# Designing a minibinder for a SpoU-type methyltransferase

The target is a tRNA/rRNA methyltransferase SpoU type domain-containing protein from Pseudomonadota.

Target sequence: MRGYFAIGSERISKAMNLGALMRTANAFGASFFFSIDAEHRLRAAYAADTSKTAGHIPYYQYDTIDEMQLPRGCQLVGVELTDDAVMLPTFRHPVQAAYILGPERGSLSPETIARCDHVVKIPTKFCINLSLAGAMVMYDRHLALGAYAPRPIMPGGVPGDGKLPG

Starting binder: DEEEDFDAILYIIFAEDFSKEDLKQLKQIVEEYKKFLKEFSTSDDPSREPVRYIKRFVRHFERVLKKYGFDDEKIKFPLD

Folding the sequences together gives this model.
Amino acid sequence: MRGYFAIGSERISKAMNLGALMRTANAFGASFFFSIDAEHRLRAAYAADTSKTAGHIPYYQYDTIDEMQLPRGCQLVGVELTDDAVMLPTFRHPVQAAYILGPERGSLSPETIARCDHVVKIPTKFCINLSLAGAMVMYDRHLALGAYAPRPIMPGGVPGDGKLPG
Amino acid sequence: DEEEDFDAILYIIFAEDFSKEDLKQLKQIVEEYKKFLKEFSTSDDPSREPVRYIKRFVRHFERVLKKYGFDDEKIKFPLD
Repeated sequence: MRGYFAIGSERISKAMNLGALMRTANAFGASFFFSIDAEHRLRAAYAADTSKTAGHIPYYQYDTIDEMQLPRGCQLVGVELTDDAVMLPTFRHPVQAAYILGPERGSLSPETIARCDHVVKIPTKFCINLSLAGAMVMYDRHLALGAYAPRPIMPGGVPGDGKLPG
Repeated sequence: DEEEDFDAILYIIFAEDFSKEDLKQLKQIVEEYKKFLKEFSTSDDPSREPVRYIKRFVRHFERVLKKYGFDDEKIKFPLD
């Protein structure tokens, strides 16, 4: 795998959800974590949970979706239950992707959806808890792009090059 | 091996960050995926790759549900 991914949320409001998402993102090898318009108390308390895990991933906070800057070539993937959303199990994940989840209550803002290059849905008829939805999206990417590769999940020790014969 | 790596990651995150209410939702999601899989696999749909991914999704998360048993707790996540 030569890509990367990031995950984040718009208007996340509960520290438990933020912590669960960050730990899950770290476990699946996310390159960074982000938030848009996170609740005030959460902005102040962010570092406590992530500073206690092995390996910190960068966390970027933005006040609005317009302020978010993604690396060149990174595609934004919204997770929502819109009618035109692609069903997650059939989705072809971009090699460089940032996934954005909605808040615990409500939906991604129209501005955020308009910026998404893709919108996917978990094929259910009910709203899924934020951290669980995040785990499922990251797991699906992992199935599609990661663990089906000839190599296990990257442990961080990928050799330089020229050693990957079959 | 790859299956054990998947199980280890899922068991860790579901042991630490997810409640029984989340496991109830997971059970419902797995049931929705099974319904989706059945409808998908009874058609002459050439998109068989999603069927394989959906089957693996269901299998892996059924093992999580079994291990942490929302309705039938068989094994707590004991480490060694």

Nothing here is measured in a lab: every structure and every effect on binding is a computed prediction.

## Variant 1

Does the binder's D22→N/E32→P variant retain less affinity than the starting design?

Yes, it is predicted to retain far less. In the starting binder's second helix, D22 hydrogen-bonds to target N129 and E32 rests against target T124. The variant has no reliable docked position. Proline may disrupt that helix, although the two substitutions are not tested separately.

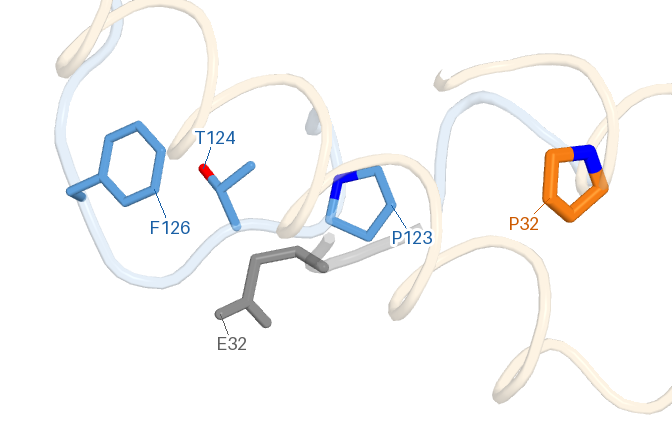
E32→P, with the old side chain in gray, the new in orange, and target P123, T124 and F126 in blue. Each close-up shows one of several predicted models, with close polar atoms joined by dashes; some don't hold up in repeat predictions, and the text doesn't count them.

## Variant 2

What's Q25→R/E32→D likely to do to binding?

Likely diminish it sharply. Binder Q25 lies against target F126 and I128 and hydrogen-bonds to the backbone of C127 and N129. Arginine may be too long for this site, while the shorter aspartate may miss target T124. The variant's placement is too uncertain to confirm either idea.

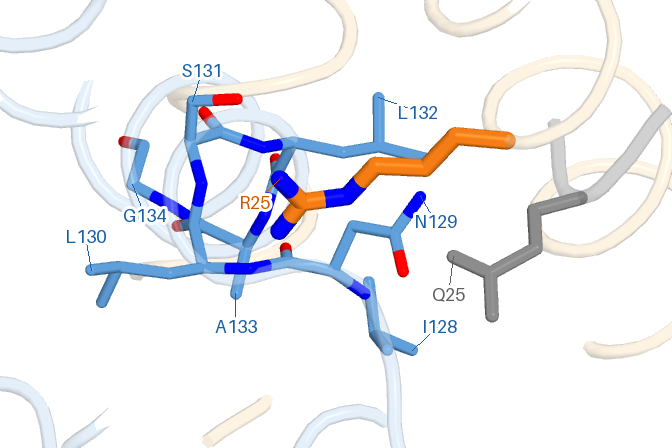
Q25→R beside target I128, N129 and L132.

## Variant 3

How would you describe the impact of P50→L/F57→L on binding?

Strongly negative, by prediction. In the binder's third helix, P50 touches target T90, and F57 meets target M136 and Y139. No dependable complex emerges afterward. Position 57 stays hydrophobic, so losing proline's rigidity may matter, but either change could contribute.

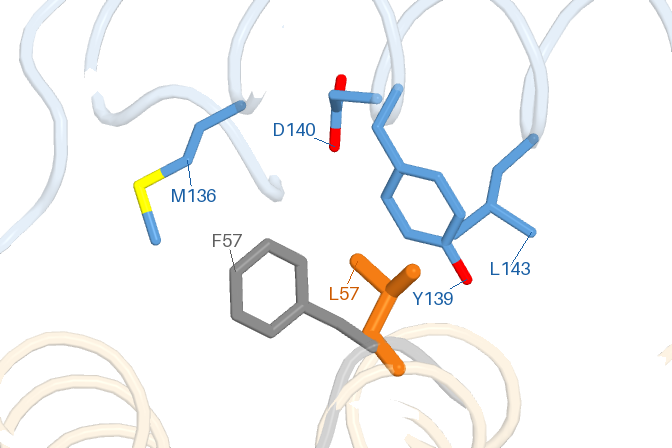
F57→L near target M136, Y139 and L143.

## Variant 4

Should E2→T/F14→W/R56→M be considered a gain-of-binding variant?

No, it is predicted to lose binding. Binder W14 gives up the contact F14 makes with target L132, perhaps because its larger ring fits poorly. M56 keeps arginine's contact with target L143 but not Y148. Position 2, previously free, only grazes target H142.

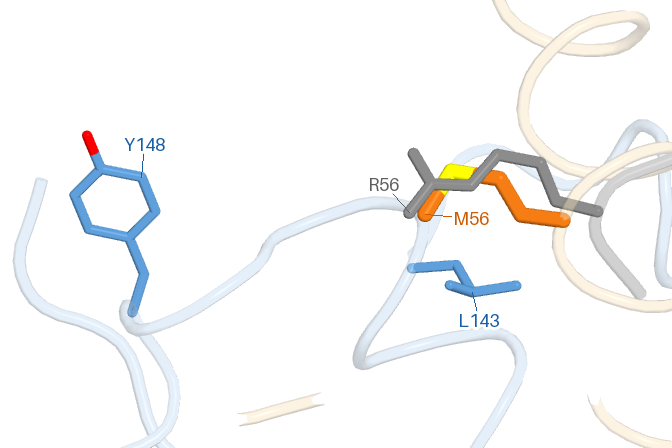
R56→M with target L143 and Y148.

## Variant 5

Is binding preserved in the F18→I/D22→W/I29→V variant?

No, predicted binding is reduced. Binder loop position 18 leaves target S131 and L132, and W22 trades a hydrogen bond to target N129 for packing against N129 and L132. The smaller V29 keeps target T124, I128 and M136 but loses F126 and L132. The binder also shifts, taking its F14 off target L132, which suggests the original side chains fit this hydrophobic patch better.

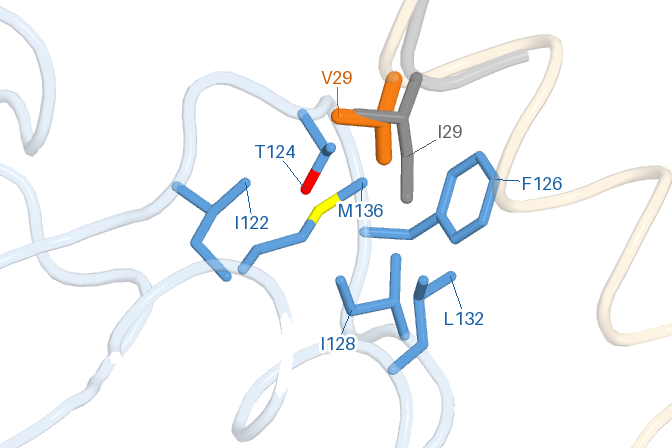
I29→V among target T124, F126, I128, L132 and M136.

## Variant 6

Does E2→K/I9→G/R52→D retain less affinity than the current lead, still the starting design?

Yes, it is expected to retain less. Binder K2 newly reaches target Y148, while D52 loses arginine's faint contact there. G9 gives up target F28, although binder F6 and L10 now meet that ring. Glycine may both remove useful hydrophobic surface and loosen the first helix.

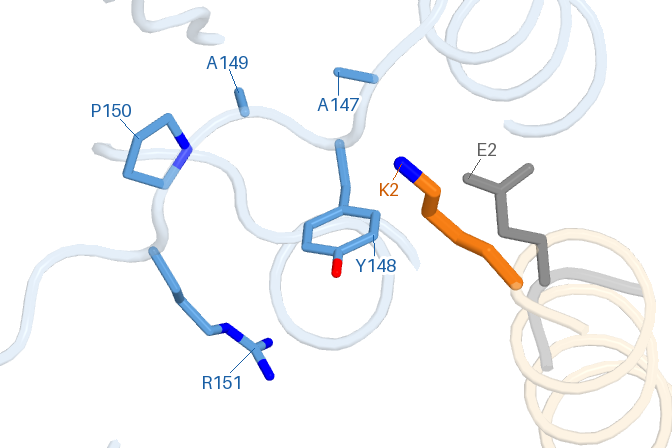
E2→K near target A147, Y148 and R151.

## Variant 7

What's E16→Q/Q25→N/R52→M likely to do to binding?

Likely weaken it greatly, and no convincing bound arrangement appears. Binder E16 and R52 have little or no target contact to lose, so suspicion falls on position 25. Asparagine keeps the amide but is one carbon shorter, perhaps too short to reach the target backbone at C127 and N129.

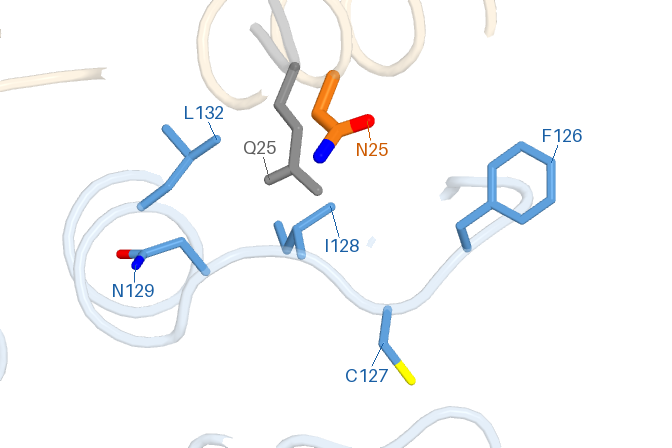
Q25→N beside target F126, C127, I128 and N129.

## Variant 8

How would you describe the impact of F6→R/F57→L/H60→T?

Negligible, most likely, so the current lead stays. Binder F6 lies against target Y139, H142, L143 and A147, whereas R6 hydrogen-bonds to target H142 and Y148. L57 still meets target M136 and Y139, and T60 preserves histidine's hydrogen bond to Y139. Aromatic rings seem dispensable here when contacts are kept or replaced.

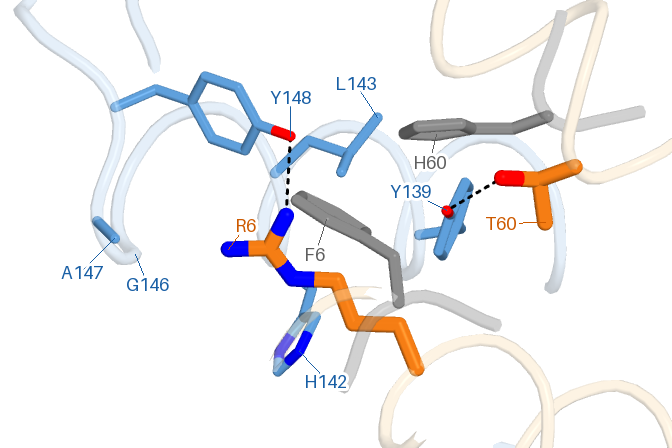
F6→R/H60→T with target Y139, H142 and Y148.

## Variant 9

Should F6→M/I9→Y/F61→L count as a gain-of-binding variant?

No, its computed binding falls. Binder M6 keeps target Y139 and H142 but loses L143 and A147, and position 9 moves from target F28 to A27. L61 retains target Y139 and adds M136. With gains alongside losses, the contacts reveal no single cause.

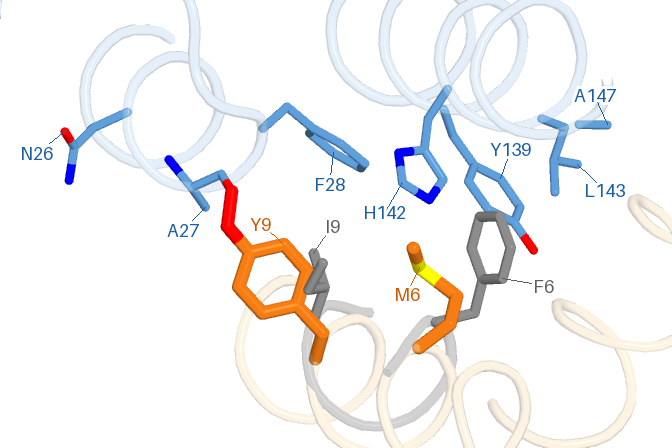
F6→M/I9→Y near target A27, F28, Y139 and H142.

## Variant 10

Is binding preserved with I29→F/E32→Q/H60→L?

No, it is predicted to drop steeply, with no trustworthy docking. Binder I29 nestles among target T124, F126, I128, L132 and M136, where phenylalanine may be too bulky. Q32 also removes a charge beside target T124, and leucine's side chain cannot repeat H60's hydrogen bond to target Y139.

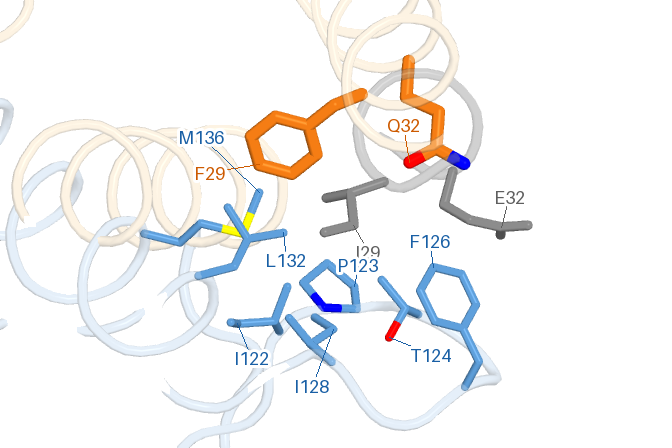
I29→F/E32→Q among target T124, F126, I128 and M136.

## Variant 11

Does R56→E/H60→M retain less affinity than the current lead?

Yes, far less, according to the prediction. Binder R56 lies along target L143 and Y148, a helical turn from H60 and its bond to target Y139. Reversing one residue's charge and weakening the other's hydrogen bonding may unseat the third helix, though the new contacts cannot be determined.

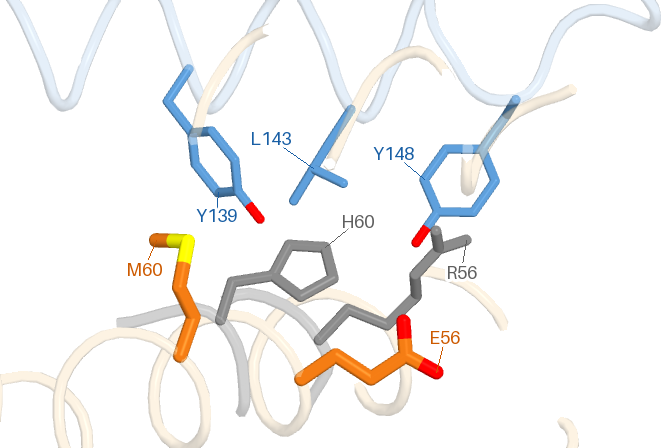
R56→E/H60→M beside target Y139, L143 and Y148.

## Variant 12

What's F6→I/I54→Y/H60→L likely to do to binding?

Likely diminish it. Binder Y54 stays against target P89 and adds a hydrogen bond to its backbone. However, I6 loses target L143 and A147, and L60 touches target Y139 without hydrogen-bonding to it. The new bond apparently fails to offset the other changes.

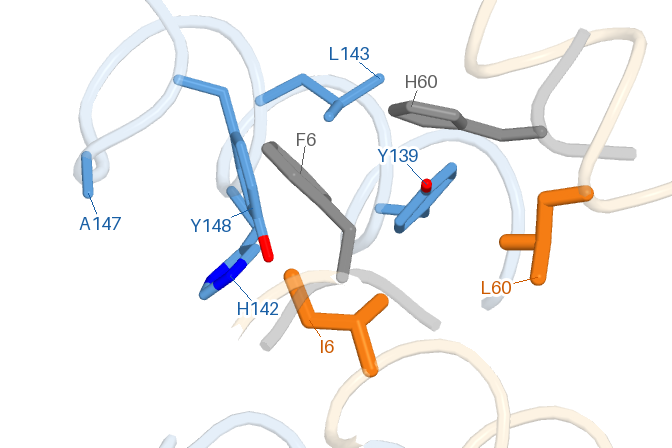
F6→I/H60→L with target Y139, H142 and L143.

## Variant 13

How would you describe the impact of I13→Q/Y33→A/R56→G?

Severely negative, most likely, with the bound position left unresolved. Binder I13 contacts target T24, Y33 covers target P89, I122 and P123, and R56 meets target L143 and Y148. Making the first polar and truncating the others probably erodes packing on all three helices.

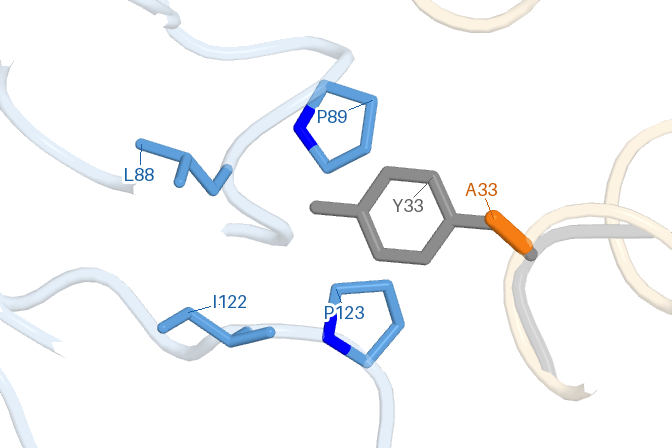
Y33→A near target P89, I122 and P123.

## Variant 14

Should L10→Y/R56→V/F57→E be considered a gain-of-binding variant?

No, it suffers a large predicted loss and cannot be placed reliably. Binder L10 and F57 both contact target Y139, with F57 also against M136. Glutamate may bury a charge in this hydrophobic area near target D140. Tyrosine could crowd position 10, and valine may lack R56's reach to target L143 and Y148.

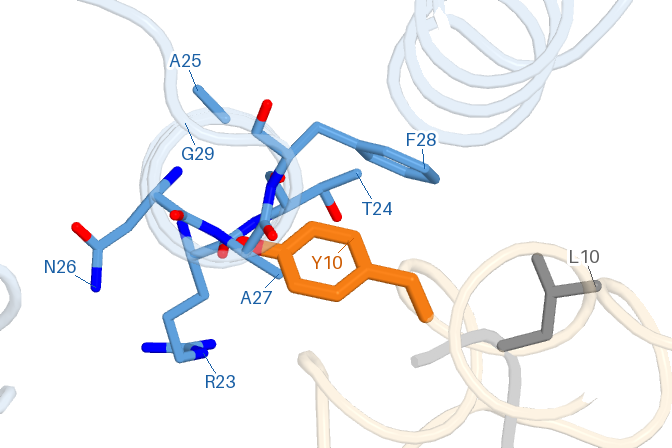
L10→Y near target T24, A27 and F28.

## Variant 15

Is binding preserved in the E2→K/F36→V/Y53→R variant?

Preserved and greatly improved, by prediction, so this becomes the current lead. Binder R53 keeps tyrosine's contacts with target L143 and A144 and loses Y148. It gains a salt bridge to target D140, packing against P89, and hydrogen bonds to the backbone of P89 and F91. Arginine's long stem and charged tip appear well matched to this partly hydrophobic, partly polar site.

Binder V36 keeps target M87 and exchanges P89 for P123, while K2 newly brushes target G146 and A147. Binder F40 now reaches target M87, and R56 gains a backbone hydrogen bond with target Y139. R53 is a plausible contributor, but no variant isolates it.

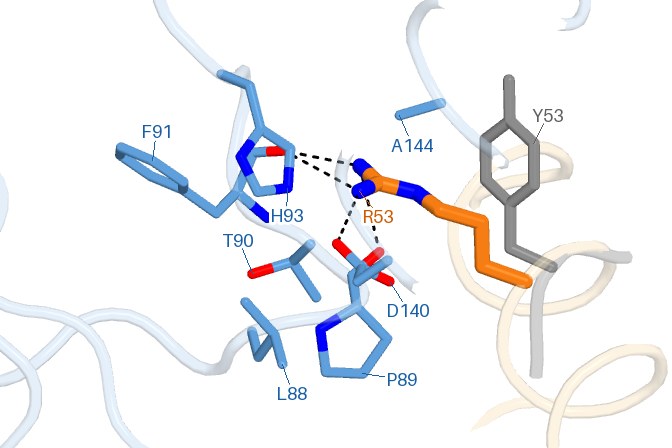
Y53→R with target P89, F91, D140 and A144.

## Variant 16

Does R53→M/H60→W retain less affinity than the current lead?

Yes, its modelled affinity is far lower, and no credible complex forms. Methionine cannot reproduce binder R53's salt bridge to target D140 or its hydrogen bonds to P89 and F91. Tryptophan at 60 may also crowd target Y139, so the blame could be shared.

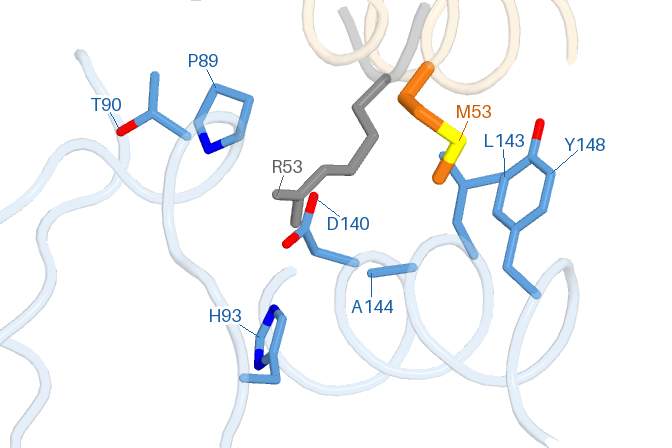
R53→M beside target P89, D140 and L143.

## Variant 17

What's K2→V/F6→Q/F18→S likely to do to binding?

Likely reduce it. Binder Q6 keeps target Y139 but loses H142 and L143, and S18 leaves target S131 and L132. Neighboring binder D17 stops packing against target R23, while position 2 remains marginal. Replacing two rings with polar side chains probably sacrifices useful hydrophobic contact.

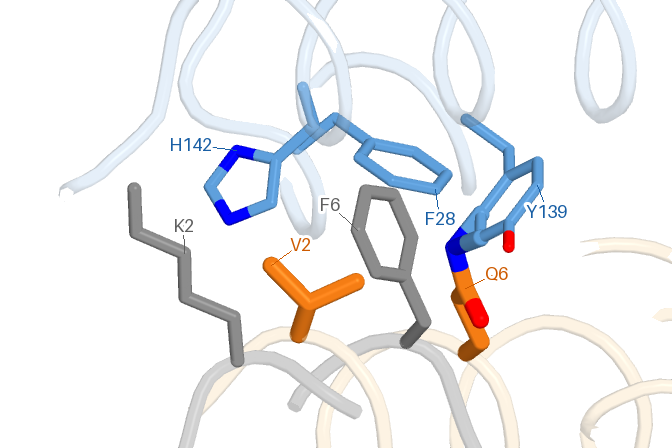
K2→V/F6→Q near target F28, Y139 and H142.

## Variant 18

How would you describe the impact of F6→V/I54→A on binding?

Positive, most likely, and both substitutions are carried forward. Binder V6 keeps target Y139 and H142 but releases L143, and A54 now only skims target P89. Elsewhere, binder Q25 gains target L132, F40 gains target P89, and R52 hydrogen-bonds to the target backbone at L143, while V36 loses target M87. Smaller side chains may let other residues settle closer, though neither substitution can be credited alone.

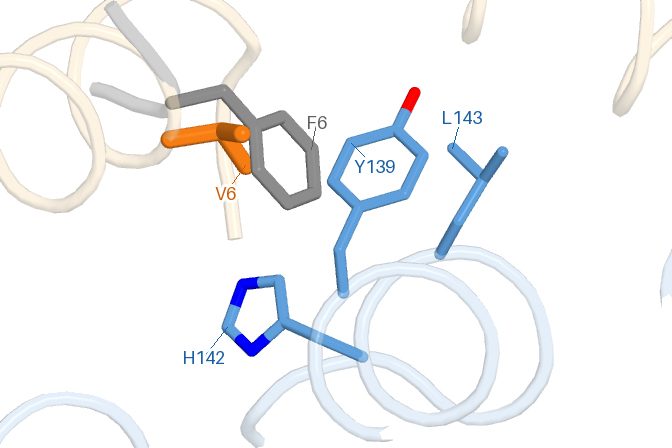
F6→V with target Y139, H142 and L143.

## What does this target want from a binder?

Variant 18 is the best design overall. It carries E2→K/F6→V/F36→V/Y53→R/I54→A, has a confidently modelled interface, and is predicted to bind far better than the start.

Final binder: DKEEDVDAILYIIFAEDFSKEDLKQLKQIVEEYKKVLKEFSTSDDPSREPVRRAKRFVRHFERVLKKYGFDDEKIKFPLD

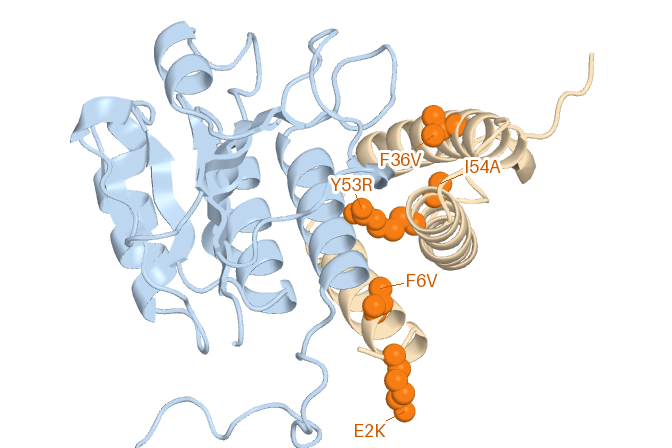
The final complex, with the target in pale blue, the binder in pale orange, and side chains changed from the start as orange spheres.

The predictions favor well-fitted hydrophobic side chains. Binder F14, F18 and I29 gather around target L132, and binder L10, F57 and F61 around target Y139. Binder I9 meets target F28, while binder Y33 and F40 cover target P89. Smaller residues can serve at binder positions 6, 36 and 54, although results at 6 vary across combinations.

They also favor specific polar anchors on the binder: glutamine at 25 for the target backbone at C127 and N129, arginine at 53 for target D140 and the backbone at P89 and F91, and a compact hydrogen-bonding residue at 60, histidine or threonine, for target Y139.

Binder changes to avoid include proline or glycine within the contacting helices, resizing positions 25 or 29, a negative charge at 57, and replacing F14, F18 or R56. Because every variant combines substitutions, these preferences for individual positions remain inferences.